Substitutions in a nanobody modelled against a barstar domain protein

The starting design was a 113-residue nanobody (VHH), modelled with its CDR loops against a helix and adjoining loops of a barstar (barnase inhibitor) domain-containing protein from Niveibacterium. All structures and binding outcomes described here were predicted computationally, and none was measured.

Target sequence: MSPFQASAGLNGVFRCTTEQATALQRAAEQRRYITAAIDLPRDVSPPTIFEGFASAMRFPEWFGNNWDALADCLSDLSWLDEEGYLIILRGCGRAFPKHEGNWAMLMDILKESAAFWQREGVPFCVLVDEGPQDLPPLPIT

Starting nanobody: DVQLVESGGGLVQPGGSLRLSCAASESISRFRIMAWYRQGPGEQRELVAVIYSRGSTYYADSVKGRFTISRDNAKNMVYLLMSNLRPEDTAVYYCNRIPKGPWGQGTQVTVSS

Here is the predicted structure of the unmutated complex.
């Protein structure tokens, strides 16, 4: 039984294995969550980050392509109107410490978004596929 | 739910200026994204301008350089300063939490030819 099938949902930013990401993606789709898979390059450049999120989460044409706009969009998502959100970040590798400025900014935004949605009672889970060890592992329920 | 009331519209000559106001029934600091839309005669409603929580903005190409969106969270107000108005700017203008209904009554702007 997956966390999405047994409980109200999961909020946070977690590292996971590829097998866990695949299983949770399937479970989230069965519950009609928005699922978004985003492939990030090792340099984690801001334009690539913004394009990845805008494409995978269907940001409207007015998306401003900056960190402020990303944070606000992730704490809005009203164009999607779903029961929950699962975001899977892939392709990041072990280079994250080398690019810690942009990575730290992205992680801060995602953690703030998860906290916002937790207060709103909406599941919002970010999985970093094979992510760095400083992220908490996906909890097993 | 928040209620949004638009005002400040009117009749203006081409090249003129108007400032539209949007009053919210509760604090807009909880609404990270605010926007102005417009709907001309026989047209679909279109986005005009967006303002994000920290003040970054976006403008439709048709109004760039002529319109300025701003917000005052302490007064629960969003503004649209329109300059160098053209006949094609004639429309009912609406303020909203992007991109969500219900819509208010709007405020009519008419630019006389």

Residues are numbered sequentially along each chain, not by an antibody scheme. Binder residues Ile33, Leu47, Val50, Tyr52, Tyr58 and Ile98 surrounded target Trp62, while binder Arg32, Ile33, Tyr52 and Ser53 met target Asp72 on the helix. Each mutant was made from, and compared with, the best design so far, called the working design.

Our calculations indicated that p.Ser53Leu, in CDR2, disfavored complex formation. Ser53 had hydrogen-bonded to target Asp72 through both backbone and side chain, and the mutant could not be reliably placed. Leucine probably suffered from bringing bulk, but no hydroxyl, to a carboxylate.

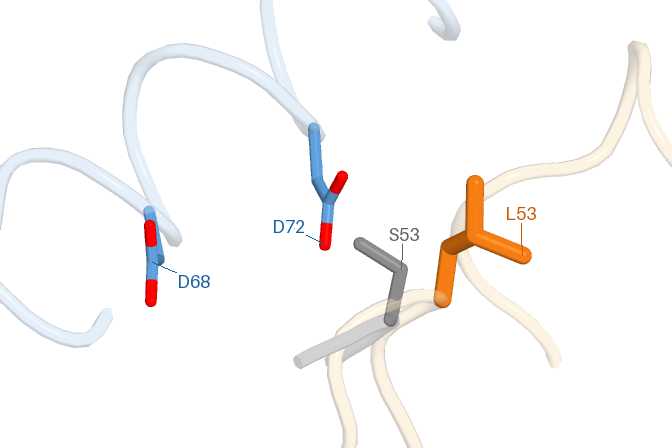
The p.Ser53Leu site with target Asp68 and Asp72, showing the old side chain in gray, the new one in orange and target residues in blue. Each close-up shows one of several predicted models, with close polar atoms joined by dashes; the text goes by what most predictions agree on, which may be fewer bonds.

The CDR2 substitution p.Ser56Asp was predicted to leave the binder about equally potent. Ser56 had hydrogen-bonded to target Asp68, whereas aspartate only grazed target Asn66, and binder Arg32 lost contact with target Ser75. The serine's bond thus seemed dispensable, but the substitution was not retained.

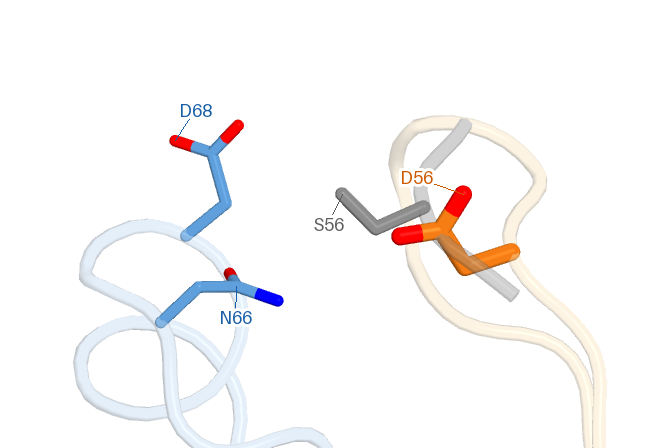
The p.Ser56Asp site with target Asn66 and Asp68.

With p.Val50Leu introduced in CDR2, the predicted affinity fell. Val50 had rested against target Trp62, and the mutant gave no dependable binding mode. Both residues are hydrophobic, so the longer leucine may have crowded the tryptophan.

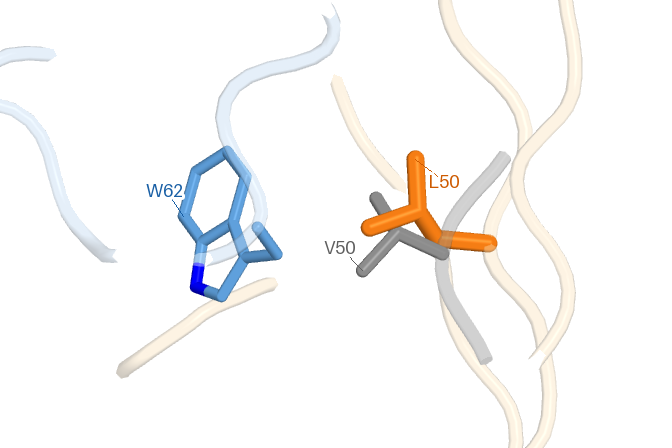
The p.Val50Leu site with target Trp62.

The predicted binding outlook for p.Ser53Leu + p.Arg54Gly was negative. The pair removed the hydroxyl bonded to target Asp72 and the arginine lying against target Asp68, and the complex became uncertain. Because Leu53 was unfavorable alone, the effect of Gly54 remained unknown.

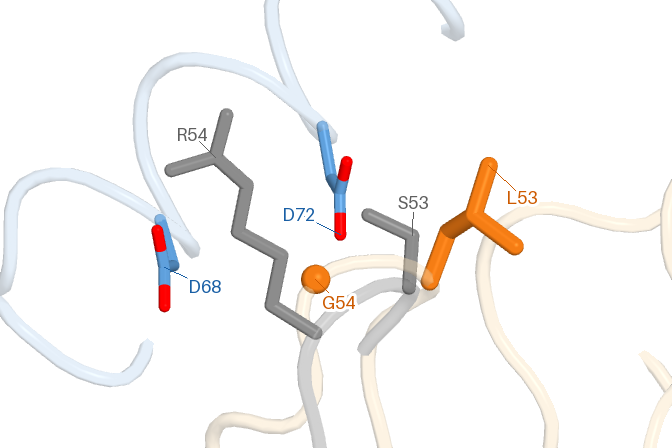
The p.Ser53Leu + p.Arg54Gly sites with target Asp68 and Asp72.

Calculations indicated that p.Tyr52Ser + p.Ile98Phe strongly disfavored the complex. Tyr52, in CDR2, had hydrogen-bonded to the backbone of target Trp62 and Gly64 and lain against Trp62, Ala69 and Asp72. Ile98, in CDR3, had also touched Trp62. No credible arrangement emerged. Serine may have been too short to replace tyrosine, or phenylalanine too large for its place.

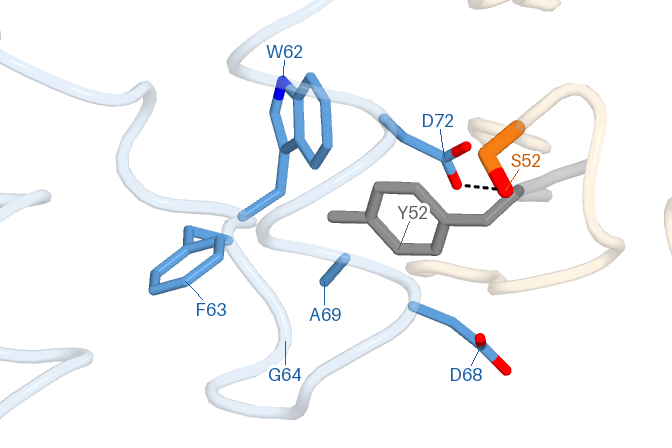
The p.Tyr52Ser site with target Trp62, Gly64, Ala69 and Asp72.

Modelling suggested that p.Arg32Lys, in CDR1, rendered the binder more potent. Arg32 had touched target Ser75 and formed a salt bridge with target Asp72. Lysine stayed against Asp72 without that bridge and hydrogen-bonded to Ser75, so its slimmer tip may have suited the helix surface better. This mutant became the working design.

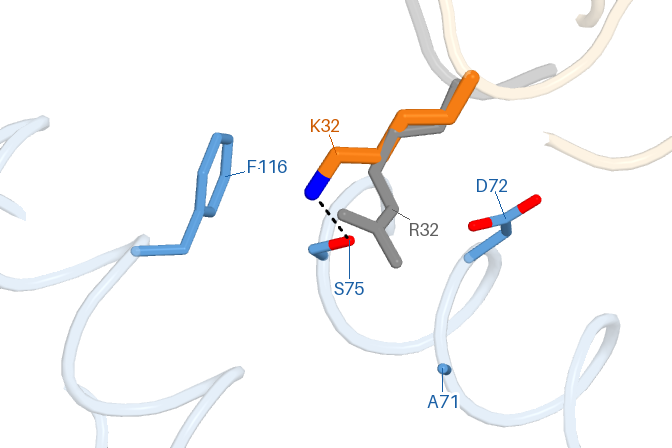
The p.Arg32Lys site with target Asp72 and Ser75.

With p.Ser53Asn + p.Pro99Ser introduced, the computed affinity fell. Asn53 kept the backbone hydrogen bond to target Asp72 but lacked the side-chain bond. In CDR3, Ser99 settled against target Trp79, which proline had only brushed. Binder Ile33 shifted from target Asp72 toward Cys73 and Asp76, and Lys32 lost its bond to Ser75. Loss of the Ser53 hydroxyl was a plausible cause, though not an isolated one.

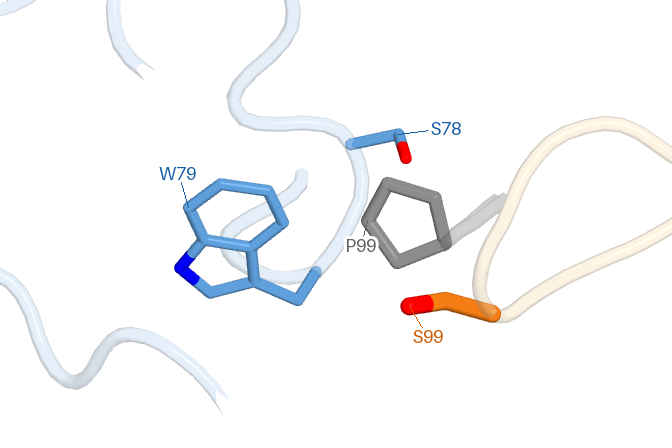
The p.Pro99Ser site with target Ser78 and Trp79, the earlier binder superposed on the new pose.

The predicted outlook for p.Gly55Asn, in CDR2, was strongly negative. Gly55 had made only marginal contact with target Asp68, yet the mutant had no reliable placement. Contacts did not explain this, although the loop may need a backbone conformation that glycine adopts most easily.

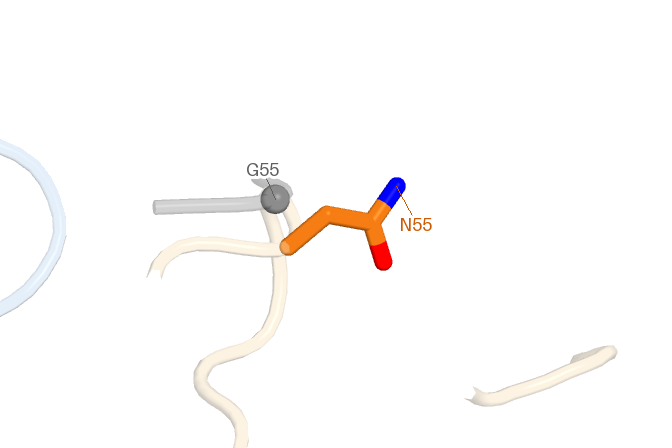
The p.Gly55Asn site, with no target residue near enough to be drawn.

In the Lys32 background, p.Ser56Asp was calculated to be neutral toward complex formation. The bond to target Asp68 again gave way to a faint contact with Asn66. Binder Lys100 gained a salt bridge with target Asp81, and Ile33 reached Cys73 and Asp76, but Lys32 lost its bond to Ser75 and Arg54 a salt bridge with target Glu112. These changes may have offset one another, and the working design was unchanged.

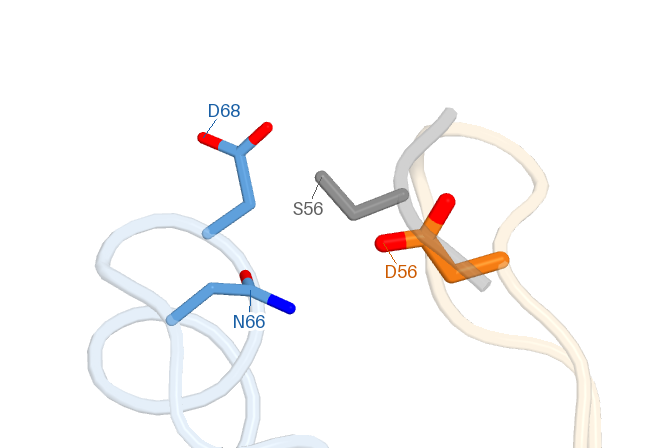
The p.Ser56Asp site in the Lys32 background, with target Asn66 and Asp68.

The CDR2 substitution p.Tyr58Phe was expected to leave potency much the same. Tyr58 had contacted target Trp62 and Gly64, whereas phenylalanine touched only Gly64. Binder Pro99 gained contact with Trp62 as Tyr52 lost it. The hydroxyl appeared to matter little, and the substitution was not carried forward.

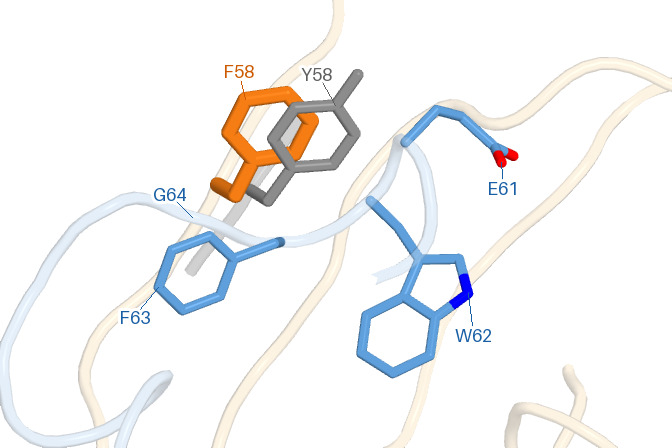
The p.Tyr58Phe site with target Trp62 and Gly64.

With p.Tyr52Asn + p.Pro99Lys introduced, the predicted affinity fell sharply, and the binding mode was unresolved. Tyr52 had spanned the target's Trp62 loop and Asp72 helix, while Pro99 had merely skimmed the surface near target Trp79. Losing the tyrosine seemed the likelier cause, but this pair could not establish it.

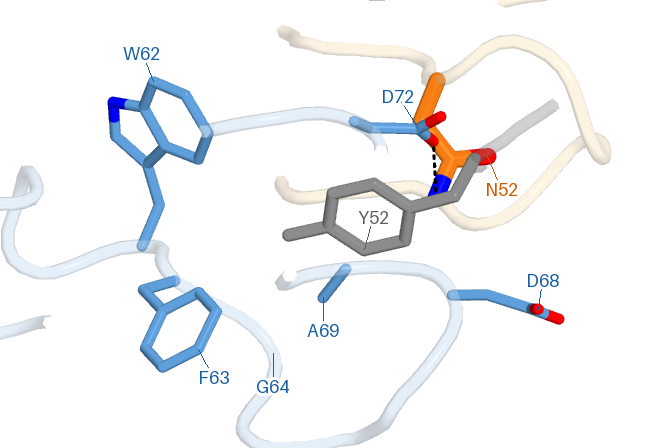
The p.Tyr52Asn site with target Trp62, Gly64, Asp68, Ala69 and Asp72.

The predicted outlook for p.Ile98Pro was positive. Like isoleucine, proline lay against target Trp62. Binder Arg97 gained a salt bridge with target Asp76, and Ile33 gained contact with Cys73 and Asp76, although the Lys32 bond to Ser75, the Arg54 bridge to Glu112 and the Ser56 contact with Asp68 were lost. Proline may have constrained CDR3 so that Arg97 faced the helix. The mutant became the working design.

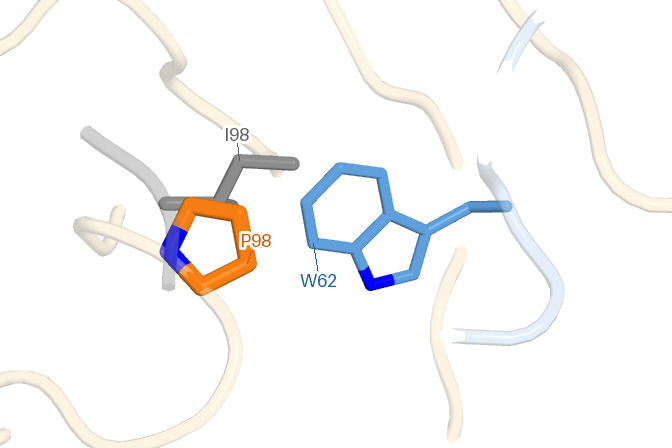
The p.Ile98Pro site with target Trp62.

Our calculations indicated that p.Tyr52Asn alone strongly disfavored complex formation. No trustworthy placement remained without the tyrosine's backbone-directed hydrogen bonds to target Trp62 and Gly64 and its contacts with the helix. Asparagine, like serine, can form hydrogen bonds, so ring size and reach were probably what both lacked.

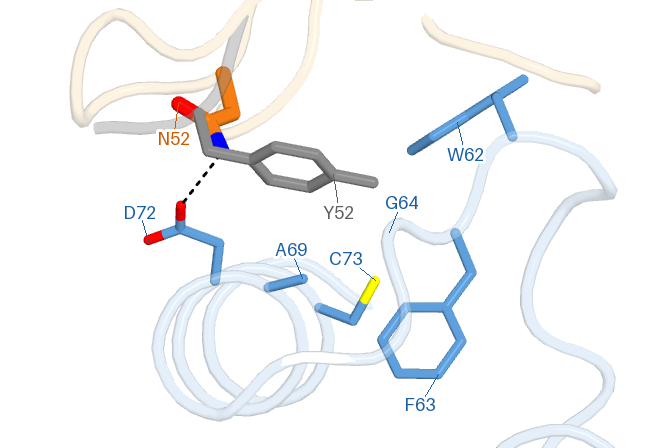
The p.Tyr52Asn site in the Pro98 background, with target Trp62, Gly64, Ala69 and Asp72.

The pair p.Ser56Asp + p.Pro99Gly was predicted to render the binder more potent. Residue 56 grazed target Asn66 before and after, and Gly99 gave up proline's close contact with target Trp79. New hydrogen bonds joined binder Arg97 to the backbone of target Asp76 and the Pro98 backbone to target Ser78, while Tyr52 lay less closely against Gly64. Glycine may have let CDR3 settle, since Asp56 had been neutral in earlier backgrounds, but it was never tested alone. Both substitutions entered the working design.

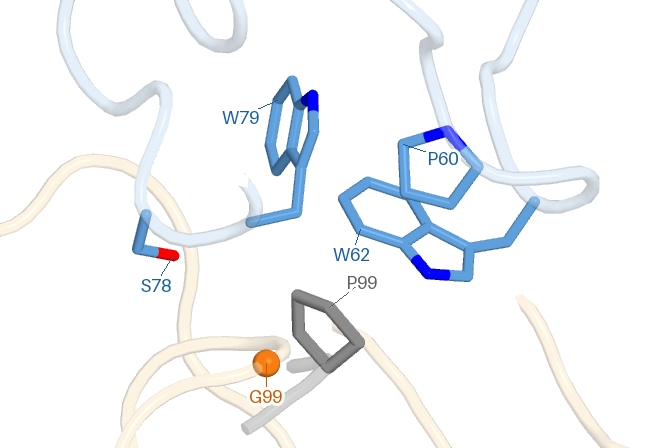
The p.Pro99Gly site with target Trp62, Ser78 and Trp79.

With p.Ile33Lys + p.Ser53Arg introduced, the computed affinity fell steeply. Ile33, in CDR1, had nestled among target Trp62, Asp72, Cys73 and Asp76, and Ser53 had bonded to Asp72. Despite the nearby acids, the mutant could not be convincingly positioned. Either long, charged side chain may have fitted poorly, and their effects were not separated.

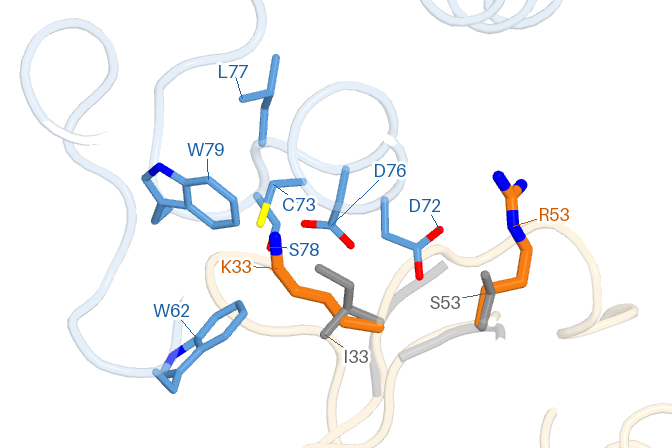
The p.Ile33Lys + p.Ser53Arg mutant superposed on the earlier pose, with target Trp62, Asp72, Cys73 and Asp76.

The best design overall carried p.Arg32Lys + p.Ser56Asp + p.Ile98Pro + p.Pro99Gly. It was predicted to bind far better than the starting design, although its interface was modelled with only moderate confidence.

Final nanobody: DVQLVESGGGLVQPGGSLRLSCAASESISRFKIMAWYRQGPGEQRELVAVIYSRGDTYYADSVKGRFTISRDNAKNMVYLLMSNLRPEDTAVYYCNRPGKGPWGQGTQVTVSS

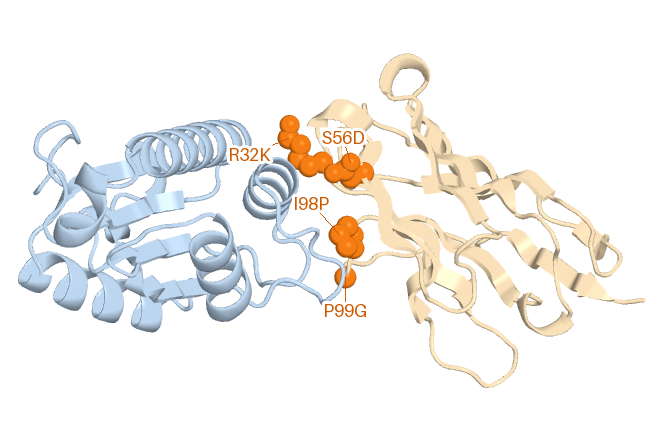
The final complex, with the target in pale blue, the binder in pale orange and side chains differing from the start as orange spheres.

For this target, the predictions favored a close-fitting, largely hydrophobic surround for Trp62, supplied by binder Ile33, Leu47, Val50, Tyr52, Tyr58 and Pro98. They favored a tyrosine at position 52 to link that loop to the helix, a small hydroxyl at 53 for target Asp72, lysine over arginine at 32, and glycine at 55. In CDR3, Pro98 followed by Gly99 accompanied bonding to target Asp76 and Ser78. Binder Arg30, Arg54 and Arg97 formed salt bridges with target Glu120, Asp68 and Asp76, respectively, though their individual worth was untested. Position 56 tolerated aspartate, and 58 phenylalanine. The predictions argued against shrinking Tyr52, enlarging Val50, Ser53 or Gly55, and placing long, positive side chains at 33 and 53 together simply because the target surface is acidic.